How does a small helical protein grip a surface where greasy side chains sit beside charged ones? It has to cover leucine, isoleucine and aromatic rings without stranding a nearby glutamate or arginine away from water. That is the problem posed by this site on a DUF7709 domain-containing protein from Dothideomycetes, and the starting binder is an 85-residue minibinder. Every structure here, and every verdict on whether binding rises, falls or holds, comes from computation rather than measurement.

Target sequence: MEAPQTNNAGDKLAALNSAAMGTTMPVVTLPDGQKVQTGTVGALIIHISHYDELLSLPNPNAQRKSELESMMAASLPVLRKANIFTLFTPQEWIQGSSPGRRYVGELALQLQ

Starting binder: GPSEEERREEMIYFLYIIMSAYIVILLFSDEGGFGIEEIERRFKKFVKKYIEMLEDELSPEELEEIKEKINSAWEFILEMLRESR

Structure prediction before any mutation:
């Protein structure tokens, strides 16, 4: 059973969704006609947290690392189309101690 | 002009862009090196740009609905940021 404690990024995401959008994460159609699953941005916080936790270990499991990298990368199309990198530049994503945030920022530079 | 359904989908798309910004703000609030006042300034600038884009595409009523949702979400995020600081 889970302990009843203040939790991580998942609890913050659930609270934000409830406050702003309810619990529905819609698929939206971009102006160019592409459809984007909006839940991938919401899941990004969770995937970054798991990635950072994994990389805090001395010998991170390579398969799990690759899986988390793929999950984080899945949010890039929505972040790019939403102009999120004008809010915090890729360089600002790379700063700090979070490997997951850095991974996303580095991918954003590659996609330019 | 676009149909009523197309305008609603466009409104929902821009609202989700703002939600994505909220999510990223939460990510940066824990370890970003930014104070709450700087985050608020960046968010307001980001939102202003999107509101300006929407003014030509949405009715005044739709635009007000979006502004109200944005304000409510921001007030919630601001409360979360103050509690974590």
């Amino acid at each position: 059973m889970e302990a009843p404690q203040t939790n991580n990024a998942g609890d913050k995401l659930a609270a934000l969704n409830s406050a702003a959008m309810g619990t529905t994460m819609p698929v939206v159609t971009l102006p160019d006609g592409q459809k984007v699953q909006t839940g991938t941005v919401g899941a990004l916080i969770i995937h970054i947290s798991h990635y950072d936790e994994l990389l805090s270990l001395p010998n991170p499991n390579a398969q799990r690392k690759s899986e988390l990298e793929s999950m984080m990368a899945a949010s890039l199309p929505v972040l790019r189309k939403a102009n999120i990198f004008t809010l915090f530049t890729p360089q600002e994503w790379i700063q700090g101690s979070s490997p997951g945030r850095r991974y996303v920022g580095e991918l954003a530079l590659q996609l330019q | 002009g676009p149909s009523e359904e197309e305008r609603r989908e466009e409104m929902i798309y821009f609202l989700y862009i703002i939600m994505s910004a909220y999510i990223v703000i939460l990510l940066f609030s824990d370890e970003g090196g930014f104070g709450i006042e700087e985050i608020e300034r960046r968010f307001k600038k980001f939102v202003k740009k999107y509101i300006e884009m929407l003014e030509d595409e949405l009715s005044p009523e739709e635009l007000e609905e979006i502004k109200e949702k944005i304000n409510s979400a921001w007030e919630f995020i601001l409360e979360m940021l103050r509690e974590s600081r």

Each round mutates the baseline, the best binder so far.

We begin with Y16L and Y22V. Binder Y16 lies against target M25, T38 and V78 and hydrogen-bonds to the T38 backbone, while Y22 touches target L16. What's the likely effect? A predicted gain in binding, so this becomes the baseline. The new leucine meets target V28 and T38, and the valine makes no lasting contact. Smaller side chains may let the helix settle better, though neither mutation can claim the credit alone.

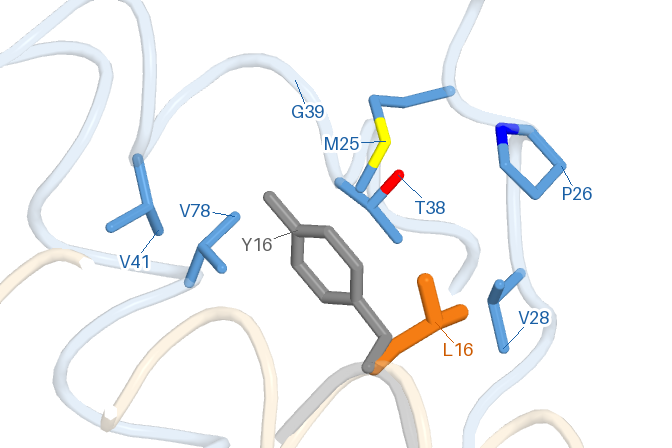
Y16L near target M25, V28, T38 and V78, with the old side chain gray, the new one orange and target residues blue. Each close-up shows one of several predicted models, with close polar atoms joined by dashes; the text counts only contacts that most of the models share.

Binder F34 rests on target F88 and E92, and F46 on target N83, I84 and L87. Are F34Y and F46L likely to strengthen binding? No, they probably weaken it. The tyrosine keeps F88 and hydrogen-bonds to E92, but the leucine reaches only N83. The lost nonpolar contact may outweigh the new bond.

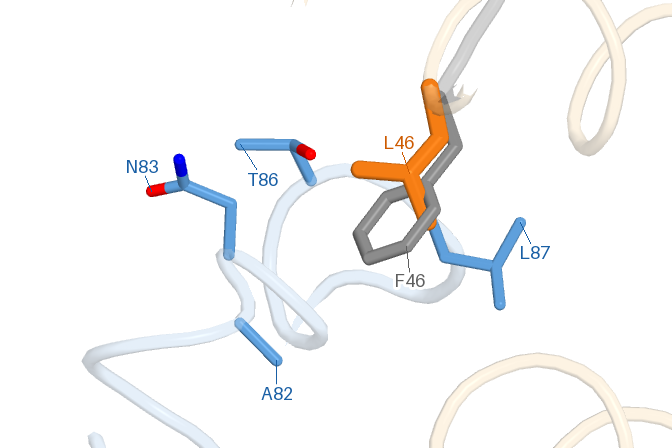
F46L near target N83 and L87, with the old binder laid onto the new pose.

Binder E31 touches target G96, hydrogen-bonds to S97 and S98, and forms a salt bridge with R101. Assume E31T is introduced. Is binding predicted to drop? No, it's predicted to stay about level, and the baseline stands. The binder shifts and threonine leans on R101. Those polar bonds may be worth little when water can replace them.

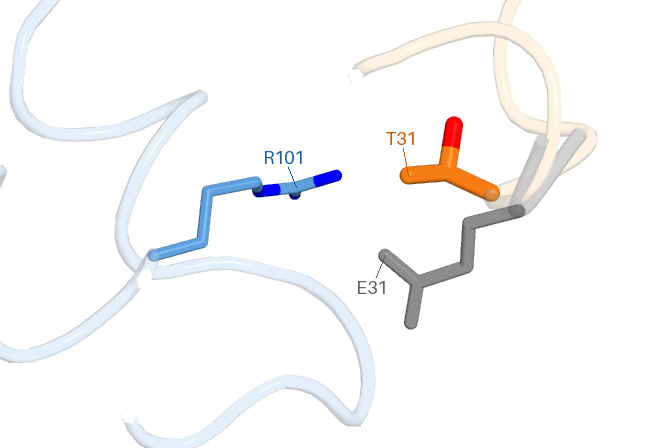
E31T beside target R101, with the old binder laid onto the new pose.

Binder I23 nestles against target V41, G42 and I45, while F43 only grazes target L87. Do I23T and F43D improve binding? No, predicted binding is far worse. Threonine touches target L13, V41 and I45, and aspartate still grazes L87. A hydroxyl in a greasy patch could be costly, as could a charge replacing a ring that may support the binder's fold.

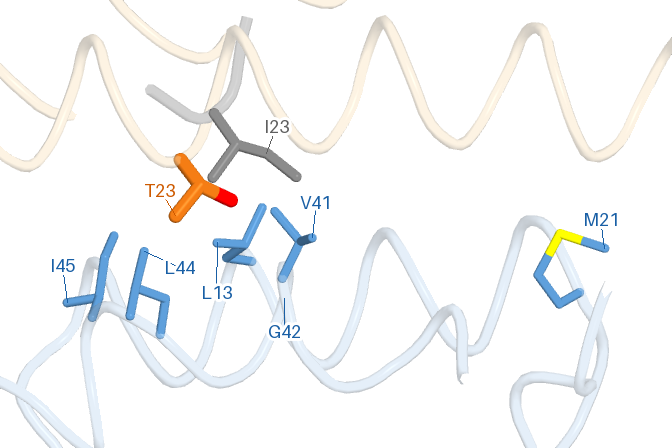
I23T among target L13, V41, G42 and I45.

Back to binder F34, on target F88 and E92, and F46, on target N83, I84 and L87. What's the likely effect of F34K with F46V? Likely a large loss. Lysine keeps F88 and pairs with E92, but valine holds only L87, the binder moves, and several neighboring contacts disappear. A salt bridge seems a poor trade for two aromatic rings.

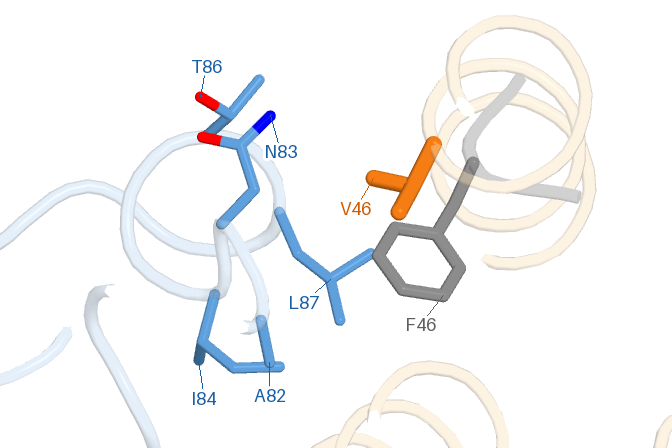
F46V near target N83, I84 and L87.

Binder Y13 touches target L30, and V24 fits against target I84, F88 and W93. Are Y13G and V24W likely to strengthen binding? No, they probably weaken it severely. No reliable bound structure emerges. Tryptophan may be too big for the valine's niche, and glycine may loosen the helix.

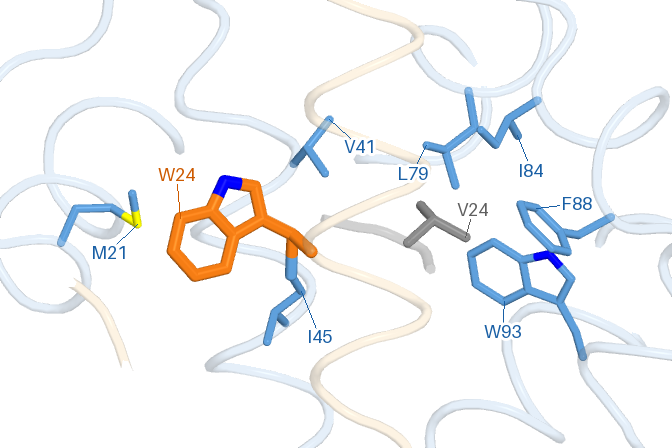
V24W near target I84, F88 and W93.

Binder S20 sits against target V41 and I84, while F28 spans target F88, E92, W93 and R101. Assume S20K and F28S are introduced. Is binding predicted to drop? Yes, steeply, and the binder can no longer be placed with confidence. Plausibly, lysine crowds a nonpolar spot while serine leaves the aromatic patch uncovered.

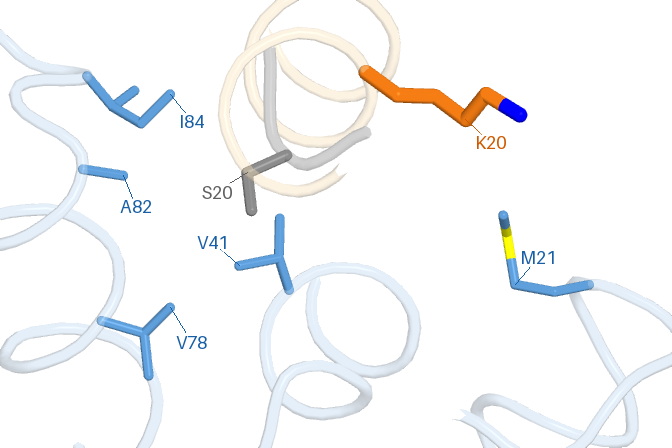
S20K near target V41 and I84, with the variant laid onto the earlier design's pose.

Does F28K alone, replacing that same ring on target F88, E92, W93 and R101, improve binding? No, predicted binding is much worse, again without a dependable structure. This time one position is responsible. Although E92 offers an opposite charge, lysine probably suits neither the aromatic rings nor the positive R101.

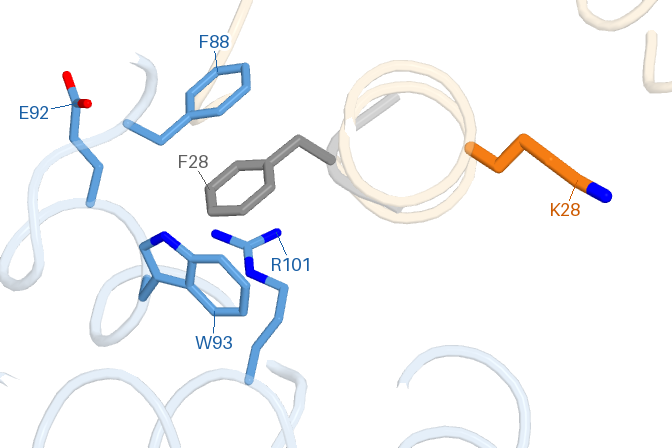
F28K near target F88, E92, W93 and R101, with the variant laid onto the earlier design's pose.

Binder Y50 hydrogen-bonds to target N83 and the A82 backbone. What's the likely effect of Y50F together with F28I, in that same four-residue patch? Likely no real change, so the baseline stays. Isoleucine retains F88, W93 and R101, while F50 has no persistent contact. Position 28 seems to need nonpolar bulk more than a ring, and Y50's bonds look dispensable in this pairing.

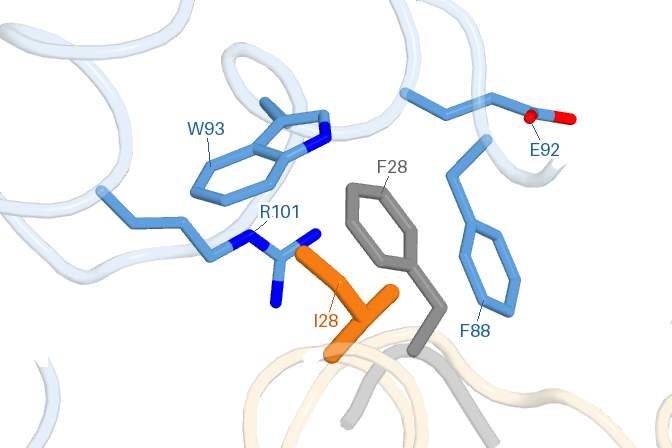
F28I against target F88, E92, W93 and R101.

Binder F43 just brushes target L87. Is F43Y likely to strengthen binding? No, it's probably neutral, and it isn't kept. Tyrosine is equally peripheral, so its hydroxyl presumably has little to gain or disturb.

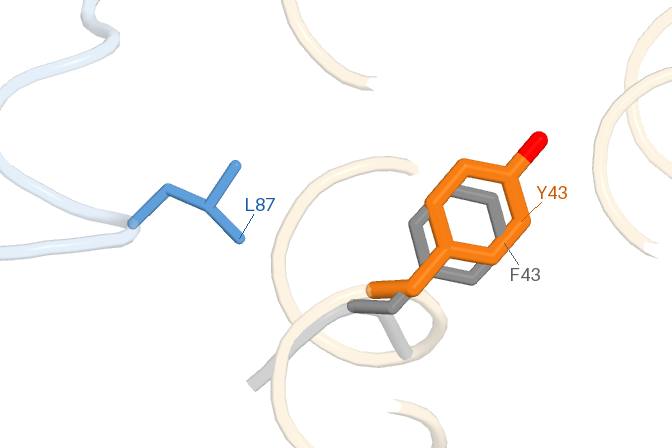
F43Y near target L87.

Binder I17 contacts target A82, and I25 lies on target L87 and F88. Assume I17A and I25Y are introduced. Is binding predicted to drop? Yes, sharply, with no trustworthy complex to inspect. Alanine may leave a gap, tyrosine may overfill its space, or both.

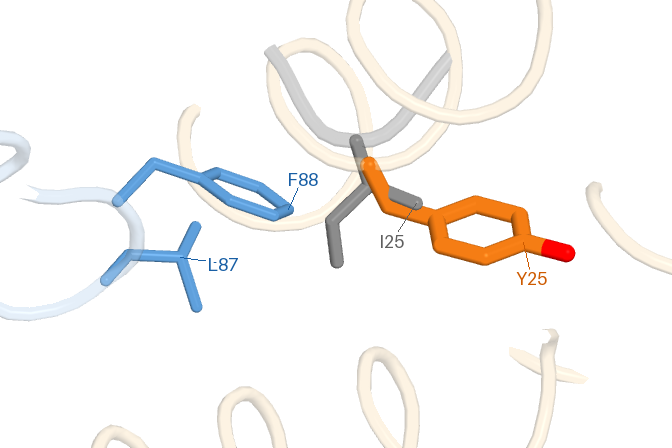
I25Y near target L87 and F88, with the variant laid onto the earlier design's pose.

Binder R42 hydrogen-bonds to the backbone of target L87 and, like F34, touches F88 and E92, forming a salt bridge with the latter. Do F34N and R42E improve binding? No, the prediction is far worse, and the binder's placement becomes uncertain. Glutamate would likely repel E92, while asparagine offers F88 little cover.

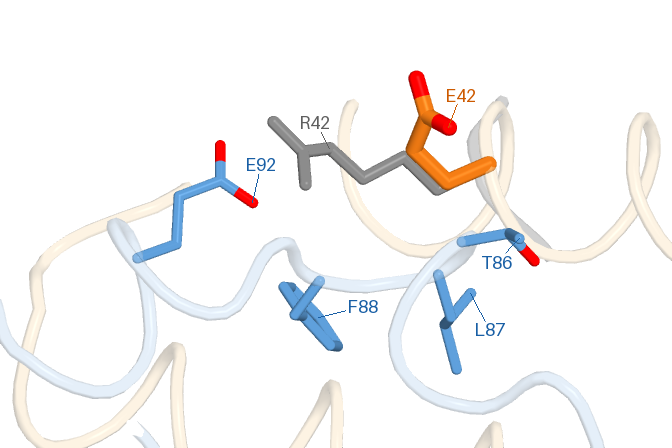
R42E near target L87, F88 and E92, with the variant laid onto the earlier design's pose.

What's the likely effect of I23K, where the binder meets target V41, G42 and I45, plus F43A, on the fringe of target L87? Likely a loss. Lysine touches target L13 and V41, and alanine remains marginal. As with threonine, polarity at 23 is a suspect, but so again is removing the ring at 43.

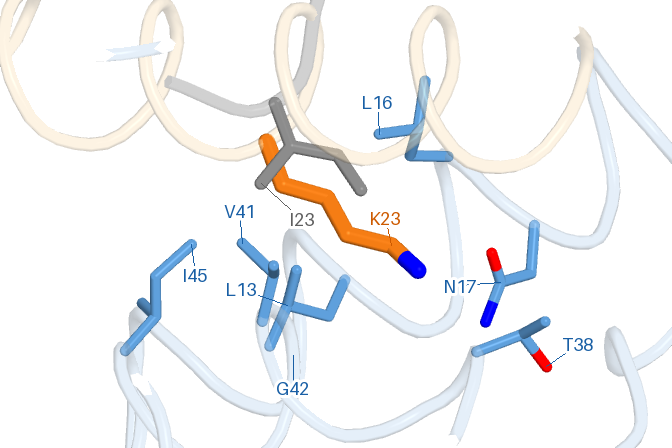
I23K among target L13, V41, G42 and I45.

Binder L27 presses on target I48, W93 and R101. Is L27M likely to strengthen binding? Yes, likely, and it joins the baseline. Methionine keeps W93 and R101 and swaps I48 for I45. Its flexible, unbranched chain may follow this surface more closely.

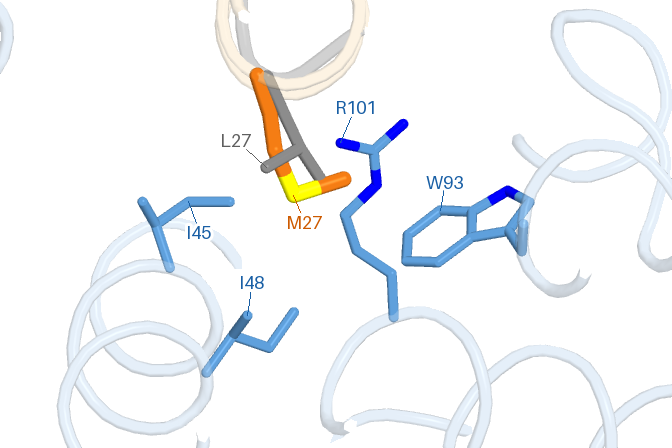
L27M among target I45, I48, W93 and R101, with the old binder laid onto the new pose.

In this baseline's model, binder L16 only skims target N17, and A21 skims target I84 and L87. Assume L16M and A21P are introduced. Is binding predicted to drop? Yes, by a lot. Methionine reaches target V78 and proline meets I84, but binder I17 and Y50 both lose target A82. Proline is the likelier culprit, since it breaks a helix's backbone hydrogen bonding, though it isn't tested alone.

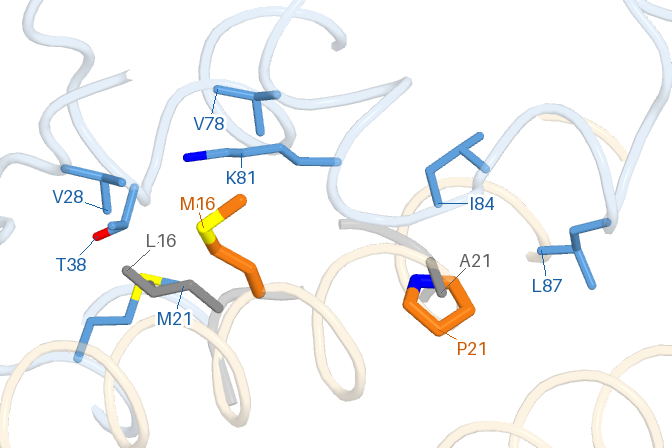
L16M and A21P near target V78, I84 and L87.

Binder I23 still contacts target V41, G42 and I45, while E31 engages target G96, S97 and R101. Do I23L and E31D improve binding? Yes, they are predicted to, and both are kept. The binder shifts, leucine touches just V41, and aspartate keeps only the salt bridge to R101. The contacts don't explain the gain, and the two mutations can't be separated.

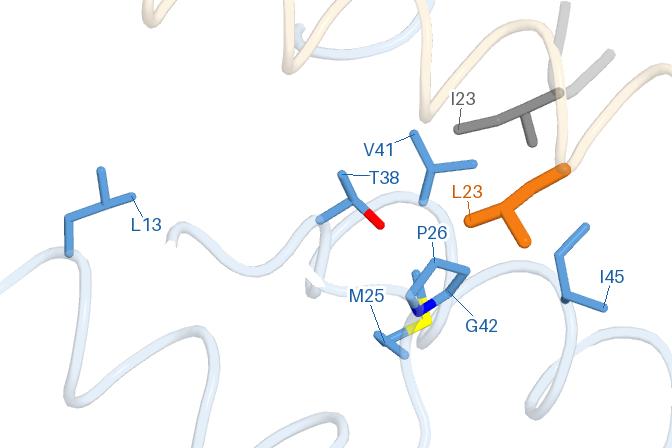
I23L near target V41, G42 and I45.

That design is the best overall. It carries Y16L, Y22V, I23L, L27M and E31D, has a confidently modelled interface, and is predicted to bind far better than the start.

Final binder: GPSEEERREEMIYFLLIIMSAVLVILMFSDDGGFGIEEIERRFKKFVKKYIEMLEDELSPEELEEIKEKINSAWEFILEMLRESR

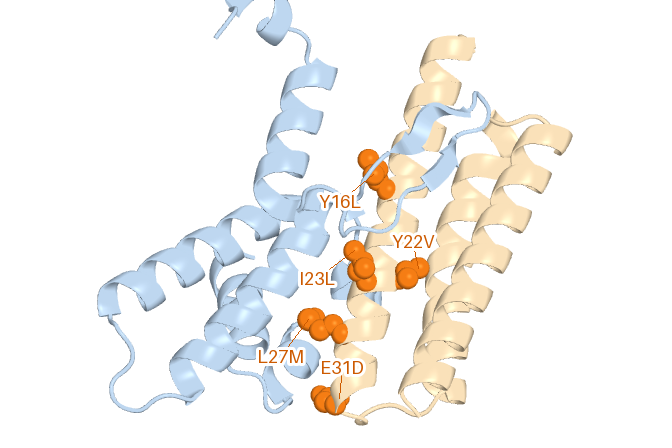
The final complex, with the target pale blue, the binder pale orange and side chains that differ from the start as orange spheres.

So what does this target want? The predictions favor a nonpolar face on the binder's first helix: leucines at 16 and 23 against target T38 and V41, I17 on target A82, and a small residue at 20. Binder V24, I25, M27 and F28 cover the target's I45, I84, L87, F88 and W93, with methionine preferred to leucine at 27 and hydrophobic bulk needed at 28.

Around that core, the predictions favor keeping the binder's phenylalanines at 34 and 46, R42 opposite target E92, and D31 opposite target R101, although the salt bridge at 31 seems optional. The clearest thing to avoid is lysine at 28. On the weaker evidence of paired mutations, also avoid polar residues at 23, bulky ones at 20, 24 and 25, a negative charge at 42, stripping the ring from 43, and glycine or proline within the first helix.